The target was the YjbR protein from Actinomycetes.

Target sequence (possibly a single domain): MPGGVGPSVDRVFWSVGRRVLAMYPGDEEGRMLRSPGLTTSGRFYAFATATDLVVKLPSVRVHELVHSGRGLSCAPRPGRPMKEWVRIPSPEEESCLSYLLEARTFVSAVAGNRRG

Starting nanobody, numbered sequentially along the chain: ELQLVESGGGLVQAGGSLTVSCAASGFTVGSNYMGWSRQAPGKERELVAGIIPEGITDYADTVKGRFTISRDNAKNTLYLQMNSLKPEDTAMYYCARLRYPSGRRLTPDYWGQGTQVTVSG

A model of the two together, with the target as the first chain:
Amino acid sequence: MPGGVGPSVDRVFWSVGRRVLAMYPGDEEGRMLRSPGLTTSGRFYAFATATDLVVKLPSVRVHELVHSGRGLSCAPRPGRPMKEWVRIPSPEEESCLSYLLEARTFVSAVAGNRRG
Amino acid sequence: ELQLVESGGGLVQAGGSLTVSCAASGFTVGSNYMGWSRQAPGKERELVAGIIPEGITDYADTVKGRFTISRDNAKNTLYLQMNSLKPEDTAMYYCARLRYPSGRRLTPDYWGQGTQVTVSG
Repeated sequence: MPGGVGPSVDRVFWSVGRRVLAMYPGDEEGRMLRSPGLTTSGRFYAFATATDLVVKLPSVRVHELVHSGRGLSCAPRPGRPMKEWVRIPSPEEESCLSYLLEARTFVSAVAGNRRG
Repeated sequence: ELQLVESGGGLVQAGGSLTVSCAASGFTVGSNYMGWSRQAPGKERELVAGIIPEGITDYADTVKGRFTISRDNAKNTLYLQMNSLKPEDTAMYYCARLRYPSGRRLTPDYWGQGTQVTVSG
């Protein structure tokens, strides 16, 4: 278990994620090995790790969050930050909801733009 | 036809490093949920690393910080870089394509033949 301070990111994510799933009944919970996540049309837009909410957002928004210090670069390969994913450390419930809805909107719009 | 072929296993001293590879054919690694699993003698198969099409990775606690999953989409190849190897990492290593059906359980639908990693000392 984490060191016993405040609610974990998992707990906040799970609580807020249920609200998002109620808003969008076609979305689904998913899970990477240890990280719960949310999908729309089979595409992940958010994960929770032990310390961070990880969300897919437009690149301008990611840059803004990282520049302001509110987000951290998401770089599964060192030195190669992902342009459309950002890590948000220990979000409060309301900011978690806001990020999830932003991410859901972005991923849903990208998925819906292709016509074949 | 779908195929996953692992390679790069071998014998390595404790504390050492090794990279195993998985060449895929019949589907695109970058468009699928991919993972590495391992099975030691007498033990159950264990997923140790995963990567989703979007590029986010995750790891089992037993390997976190020591193992890195990556892919080269141009070569349609998945990799597992293993550092600070321990005798407990000795296992047959399998790459897998993972299905993410409705619900919360990853279900593998293809496995390769595996590549043996043996850590001595």

All structures and outcomes below were computational predictions, not laboratory measurements.

## Round 1: D58F

D58F replaced a CDR2 aspartate that contacted target M32 and L33 and hydrogen-bonded to the R34–S35 backbone and the S35 side chain. The substitution was predicted to be damaging. No reliable binding pose emerged, possibly because phenylalanine could not supply those hydrogen bonds.

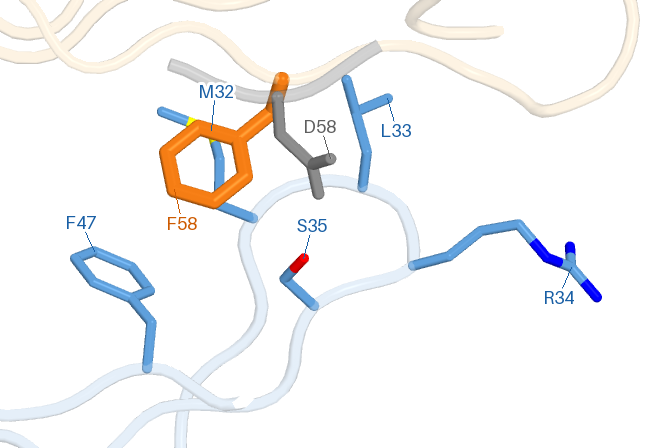
D58F, with the old side chain in gray, the new one in orange, and target M32, L33, R34, S35 and F47 in blue. These views use one predicted model apiece and draw its polar contacts as dashes; the text counts only contacts that most of the models share.

## Round 2: R104K

In CDR3, R104K exchanged an arginine that formed a salt bridge with target E29. Predicted affinity was essentially unchanged, and the parent was kept. The lysine only grazed target E29, G30 and R31, suggesting that the bridge contributed little.

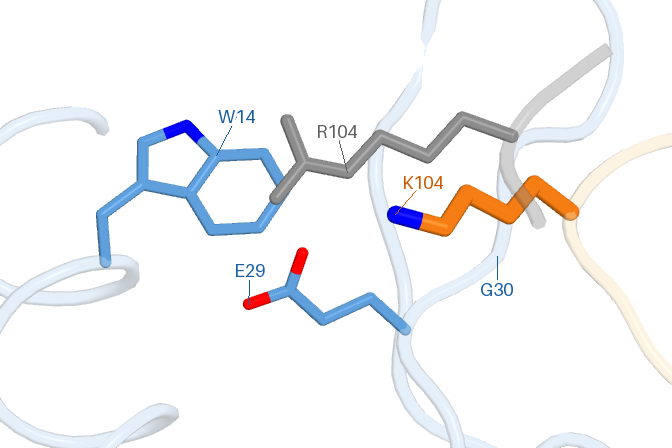
R104K near target W14, E29 and G30.

## Round 3: I52W

I52W enlarged a CDR2 side chain lying against target M32, F44 and F47. Predicted affinity decreased sharply. The variant could not be placed with confidence; the indole was probably too bulky for this hydrophobic patch.

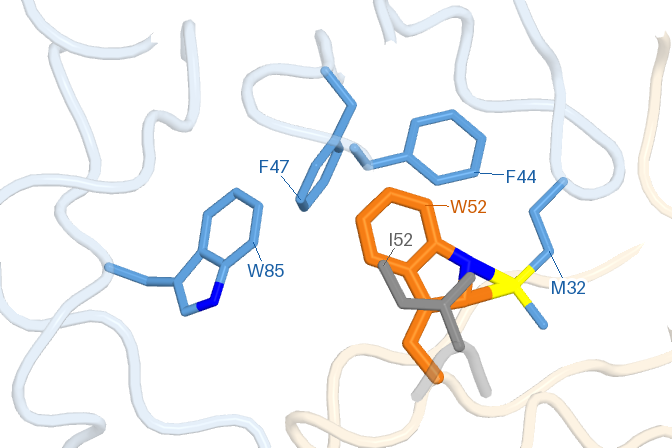
I52W among target M32, F44, F47 and W85.

## Round 4: D58Y

D58Y put tyrosine in place of the aspartate bonded to target R34 and S35. This was predicted to be severely damaging. No dependable complex resulted, and a hydroxyl on a large ring was presumably a poor substitute for the compact carboxylate.

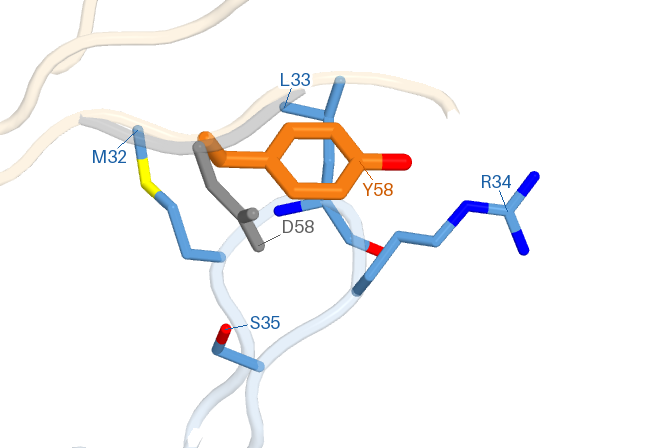
D58Y superimposed on the parent's pose, with target M32, L33, R34 and S35.

## Round 5: I56L

I56L moved the branch point of a CDR2 side chain touching target F47, M82 and W85. The substitution was predicted to be tolerated but was not adopted. Leucine kept the same partners, so this nonpolar surface appeared to accept either shape.

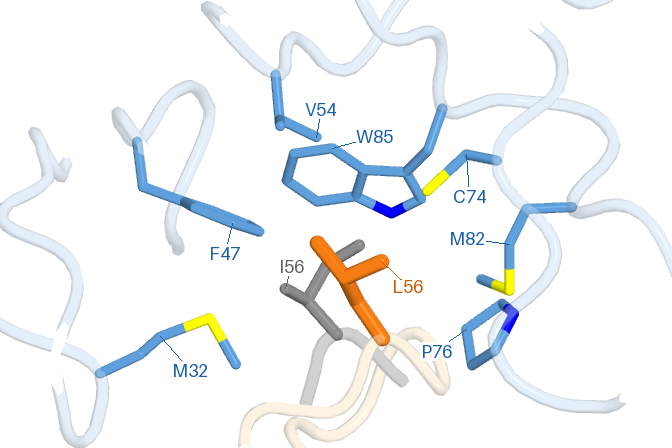
I56L with surrounding target residues, including F47, M82 and W85.

## Round 6: Y33N

Y33N removed a CDR1 ring that rested on target F44. Predicted affinity held level, leaving the parent in place. Asparagine made no consistent target contact, while binder L106 gained a backbone-to-backbone hydrogen bond with target R31. Either the ring mattered little or the new bond offset its loss.

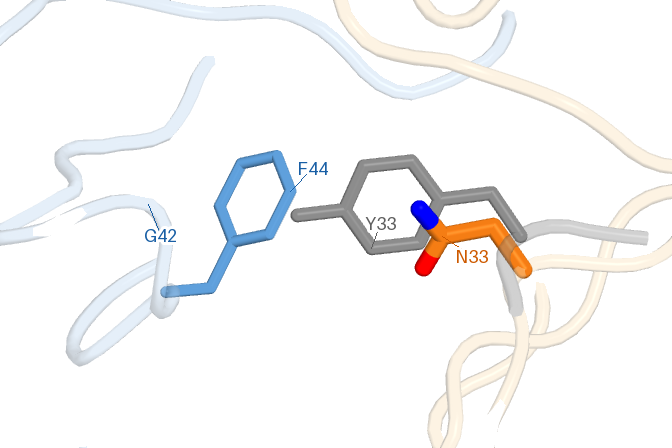
Y33N beside target G42 and F44.

## Round 7: Y100S and R104V

Two CDR3 substitutions were combined. Y100S removed a tyrosine that touched target G30 and F44 and bonded to the G30–R31 backbone, and R104V removed the partner of target E29. The pair was predicted to be tolerated and was not carried forward. Serine merely brushed target F44, as valine did E28, but the backbone of binder G103 gained a hydrogen bond to target E28. Neither original side chain seemed essential.

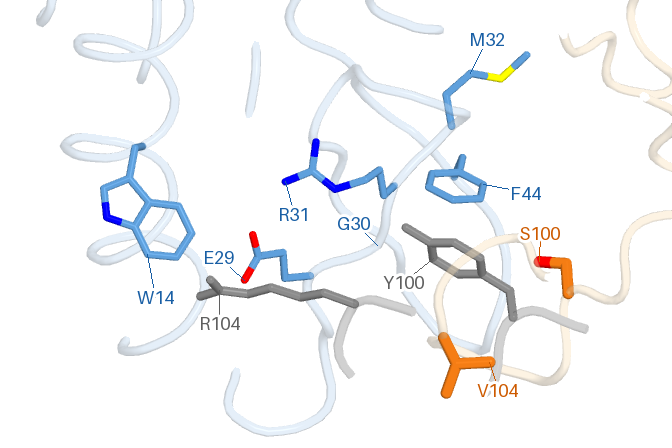
Y100S and R104V with target W14, E29, G30, R31, M32 and F44.

## Round 8: D58E

D58E lengthened the acidic side chain that engaged target residues M32 through S35. There was no appreciable change in predicted affinity, and the parent stood. Glutamate preserved the hydrogen bonds and also reached the target L33 backbone, suggesting that a carboxylate of either length suited this segment.

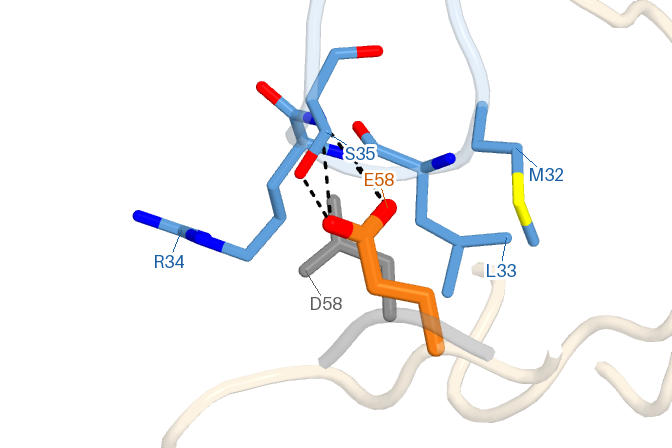
D58E alongside target M32, L33, R34 and S35.

## Round 9: E54D

E54D shortened a CDR2 glutamate that formed a salt bridge with target R43 and lay against W85. Predicted affinity increased, and the variant became the parent. Aspartate paired with target K56 instead and added a hydrogen bond to W85 while still resting against it. Binder Y100 also gained a bond to the target E29 backbone. The shorter side chain probably positioned its charge better between K56 and W85.

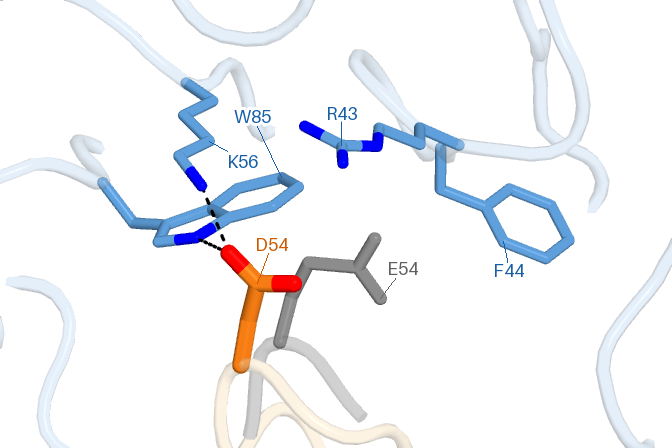
E54D with target R43, F44, K56 and W85.

## Round 10: D58F

D58F was applied to the new parent, where the aspartate hydrogen-bonded to target L33, R34 and S35. Predicted affinity decreased. The ring contacted target M32, L33, S35 and F47, but in this background the packing apparently did not repay the lost bonds.

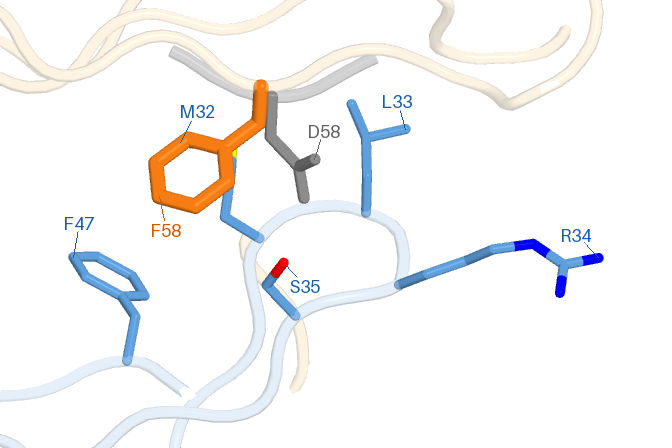
D58F against target M32, L33, R34, S35 and F47.

## Round 11: D54I

D54I placed a hydrocarbon side chain where aspartate had engaged target K56 and W85. It was predicted to be highly damaging. The binding mode became uncertain, plausibly because isoleucine could form neither the salt bridge nor the hydrogen bond.

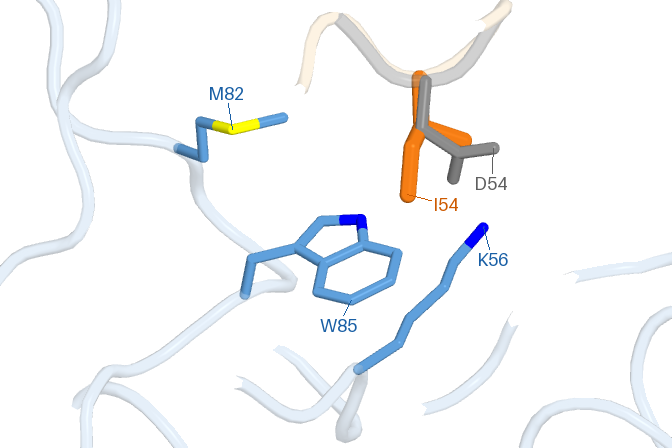
D54I overlaid on the parent's pose, with target K56, M82 and W85.

## Round 12: Y33R

Y33R replaced the CDR1 tyrosine, which in this parent touched target F44 and bonded to the G42 backbone. A decrease in predicted affinity followed. Arginine still met F44 but bonded to the target R31 backbone, and binder Y100 lost its bond to target E29. Since asparagine had been tolerated earlier, the added charge or length was a likelier cause than loss of the ring.

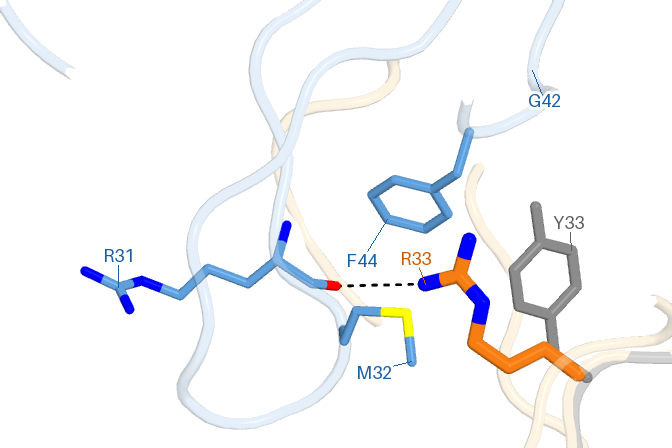
Y33R near target R31, M32, G42 and F44.

## Round 13: D58F and R105T

D58F, removing the hydrogen bonds to target L33 through S35, was paired with R105T, at a CDR3 arginine that only skimmed target R31. The combination was predicted to be advantageous and became the parent.

F58 lay against target M32, S35 and F47, and T105 against R31. Binder L98 and L106 gained contacts with target M32 and F44, respectively. Meanwhile, binder I52 left M32, I56 left F47, and Y100 lost its bond to target G30. Only R105T distinguished this variant from that of round 10, so threonine helped when F58 was present. Removing a positive charge near target R31 may have let CDR3 settle closer. Whether F58 itself helped was unresolved.

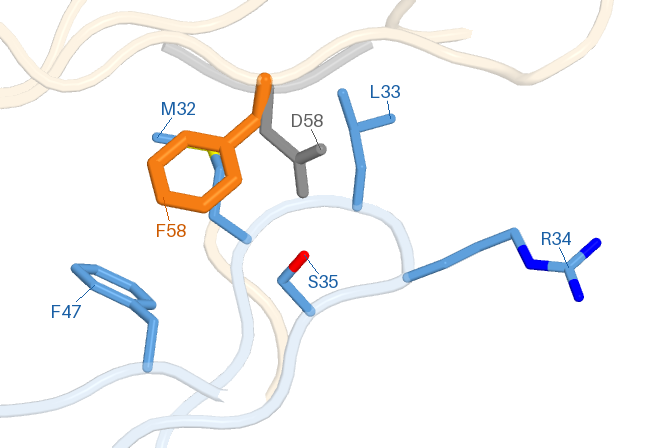
D58F with target M32, L33, R34, S35 and F47.

## Round 14: Y100R

Y100R exchanged a CDR3 ring that now contacted target G30, T39 and F44. Predicted affinity increased, and the substitution was carried forward. Arginine gave up that packing for a salt bridge with target E28. Together with the earlier tolerance of serine, this suggested that a complementary charge offered more here than a ring.

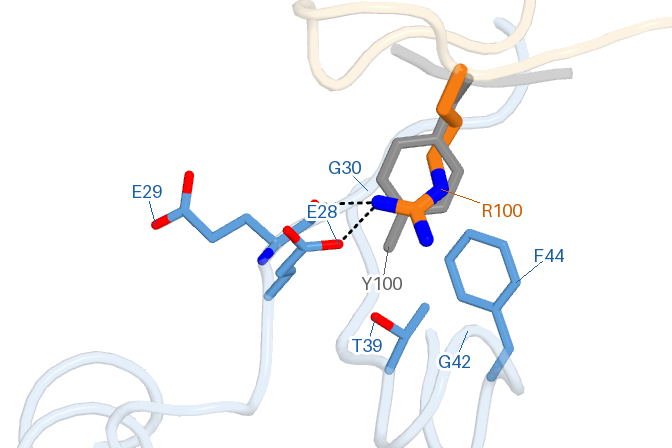
Y100R amid target E28, E29, G30, T39, G42 and F44.

## Round 15: D54Y and T105Y

D54Y replaced the partner of target K56 and W85, while T105Y enlarged a residue by then in only marginal contact with target R31. Together they were predicted to be strongly damaging. No credible pose was obtained. Loss of the carboxylate was a plausible cause, as in round 11, although the two effects could not be separated.

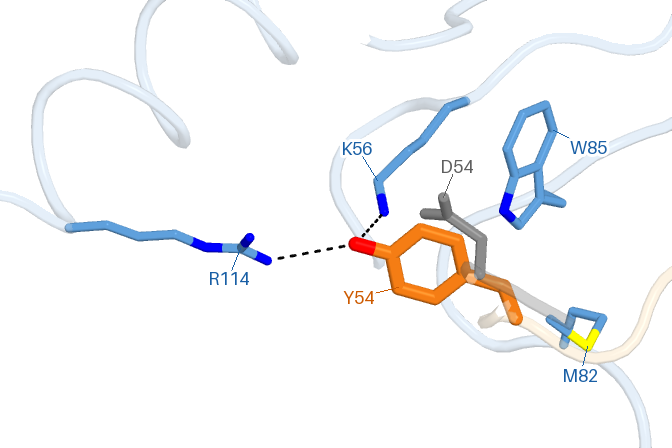
D54Y near target K56, M82, W85 and R114.

## Round 16: F58D and T105E

F58D restored aspartate where the ring touched target M32, S35 and F47, and T105E placed an acid at the position grazing target R31. Predicted affinity decreased steeply. D58 recovered hydrogen bonds to target R34 and S35, and binder I52 and I56 regained earlier packing, but E105 found no stable partner. CDR3 lost the links from L98 to target M32, R100 to E28, and L106 to R31. Its disengagement probably outweighed the CDR2 gains, though neither substitution could be blamed alone.

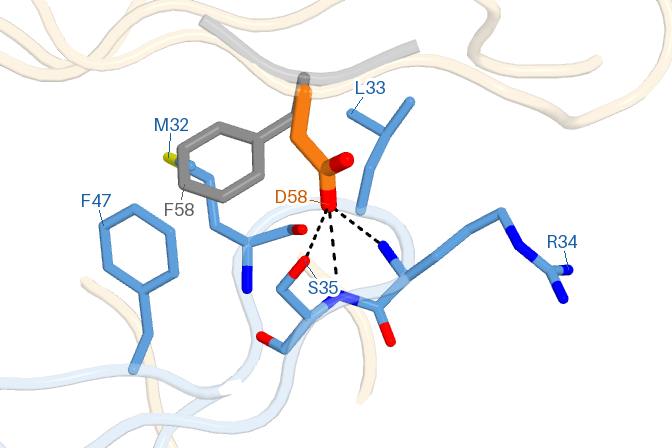
F58D beside target M32, L33, R34, S35 and F47.

## Round 17: R100Y and L106E

R100Y removed the salt bridge to target E28. L106E replaced a CDR3 leucine that contacted target M32 and F44 and shared a backbone hydrogen bond with R31. The pair was predicted to be very damaging. Y100 took up contact with M32 and F44, E106 bonded to the target L33 backbone, and binder D54 came near the like-charged target E84. Reversing round 14 and putting a charge at a hydrophobic contact may both have contributed.

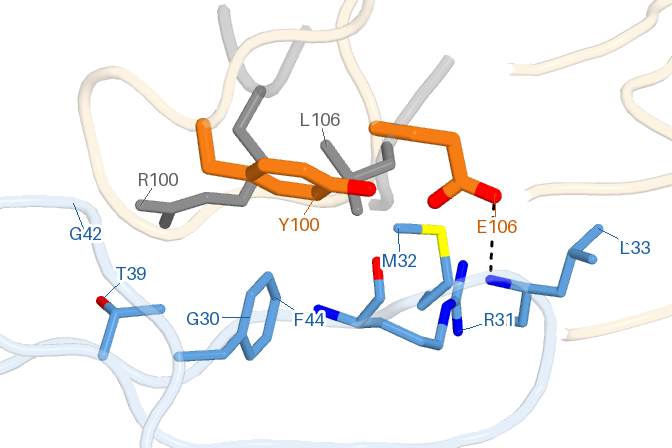
R100Y and L106E with target residues including R31, M32, L33 and F44.

## Round 18: L106I

L106I altered only the branching of the leucine that met target R31, M32 and F44. Predicted affinity decreased. Isoleucine retained the M32 and F44 contacts but lost the backbone bond to R31. Binder I52 and P101 gained contacts with target M32 and T39, while R100 left target E28 and approached the positively charged R43. Branching nearer the backbone may have shifted CDR3.

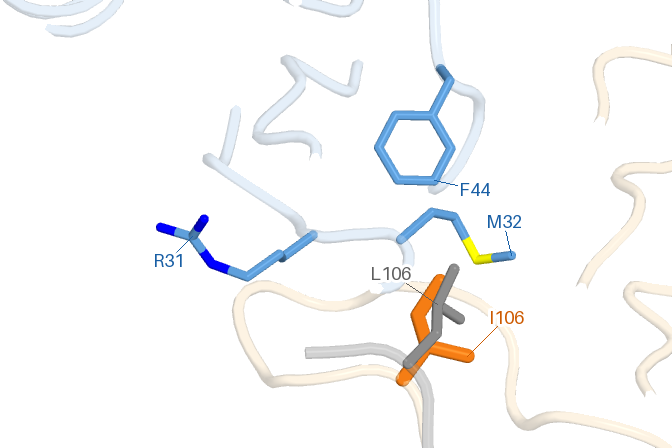
L106I next to target R31, M32 and F44.

## Final design and target preferences

The best design came from round 14 and carried E54D, D58F, Y100R and R105T. Its interface was confidently modelled, and its predicted affinity was far above that of the starting nanobody.

Final sequence: ELQLVESGGGLVQAGGSLTVSCAASGFTVGSNYMGWSRQAPGKERELVAGIIPDGITFYADTVKGRFTISRDNAKNTLYLQMNSLKPEDTAMYYCARLRRPSGRTLTPDYWGQGTQVTVSG

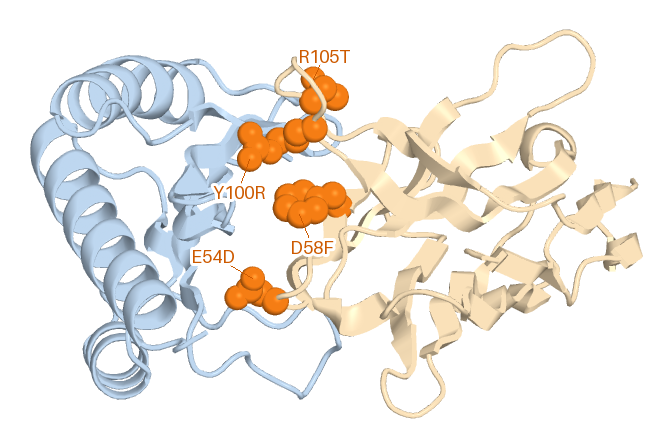
The final complex, with the target in pale blue, the binder in pale orange and side chains that differ from the start as orange spheres.

The predictions favored nonpolar coverage of target M32, F44, F47, M82 and W85, supplied by binder Y33, I52, I56, F58, L98 and L106. Shape appeared to matter: position 52 preferred isoleucine to tryptophan and position 106 preferred leucine, with its backbone bond to target R31, whereas position 56 accepted either isomer. Binder position 58 accepted aspartate or glutamate, and phenylalanine featured in an improvement only alongside T105.

Around this patch, the predictions favored matched charges: aspartate at binder position 54 for target K56 and W85, and arginine at 100 for target E28. Binder L47, T57 and D61 contacted target L33, P76 and R34, respectively, but were never varied. The binder changes to avoid, on these predictions, were added bulk at 52, loss of the acid at 54, arginine at 33, an aromatic residue introduced alone at 58, and substitutions that broke the contacts of CDR3 with target E28, R31 and M32.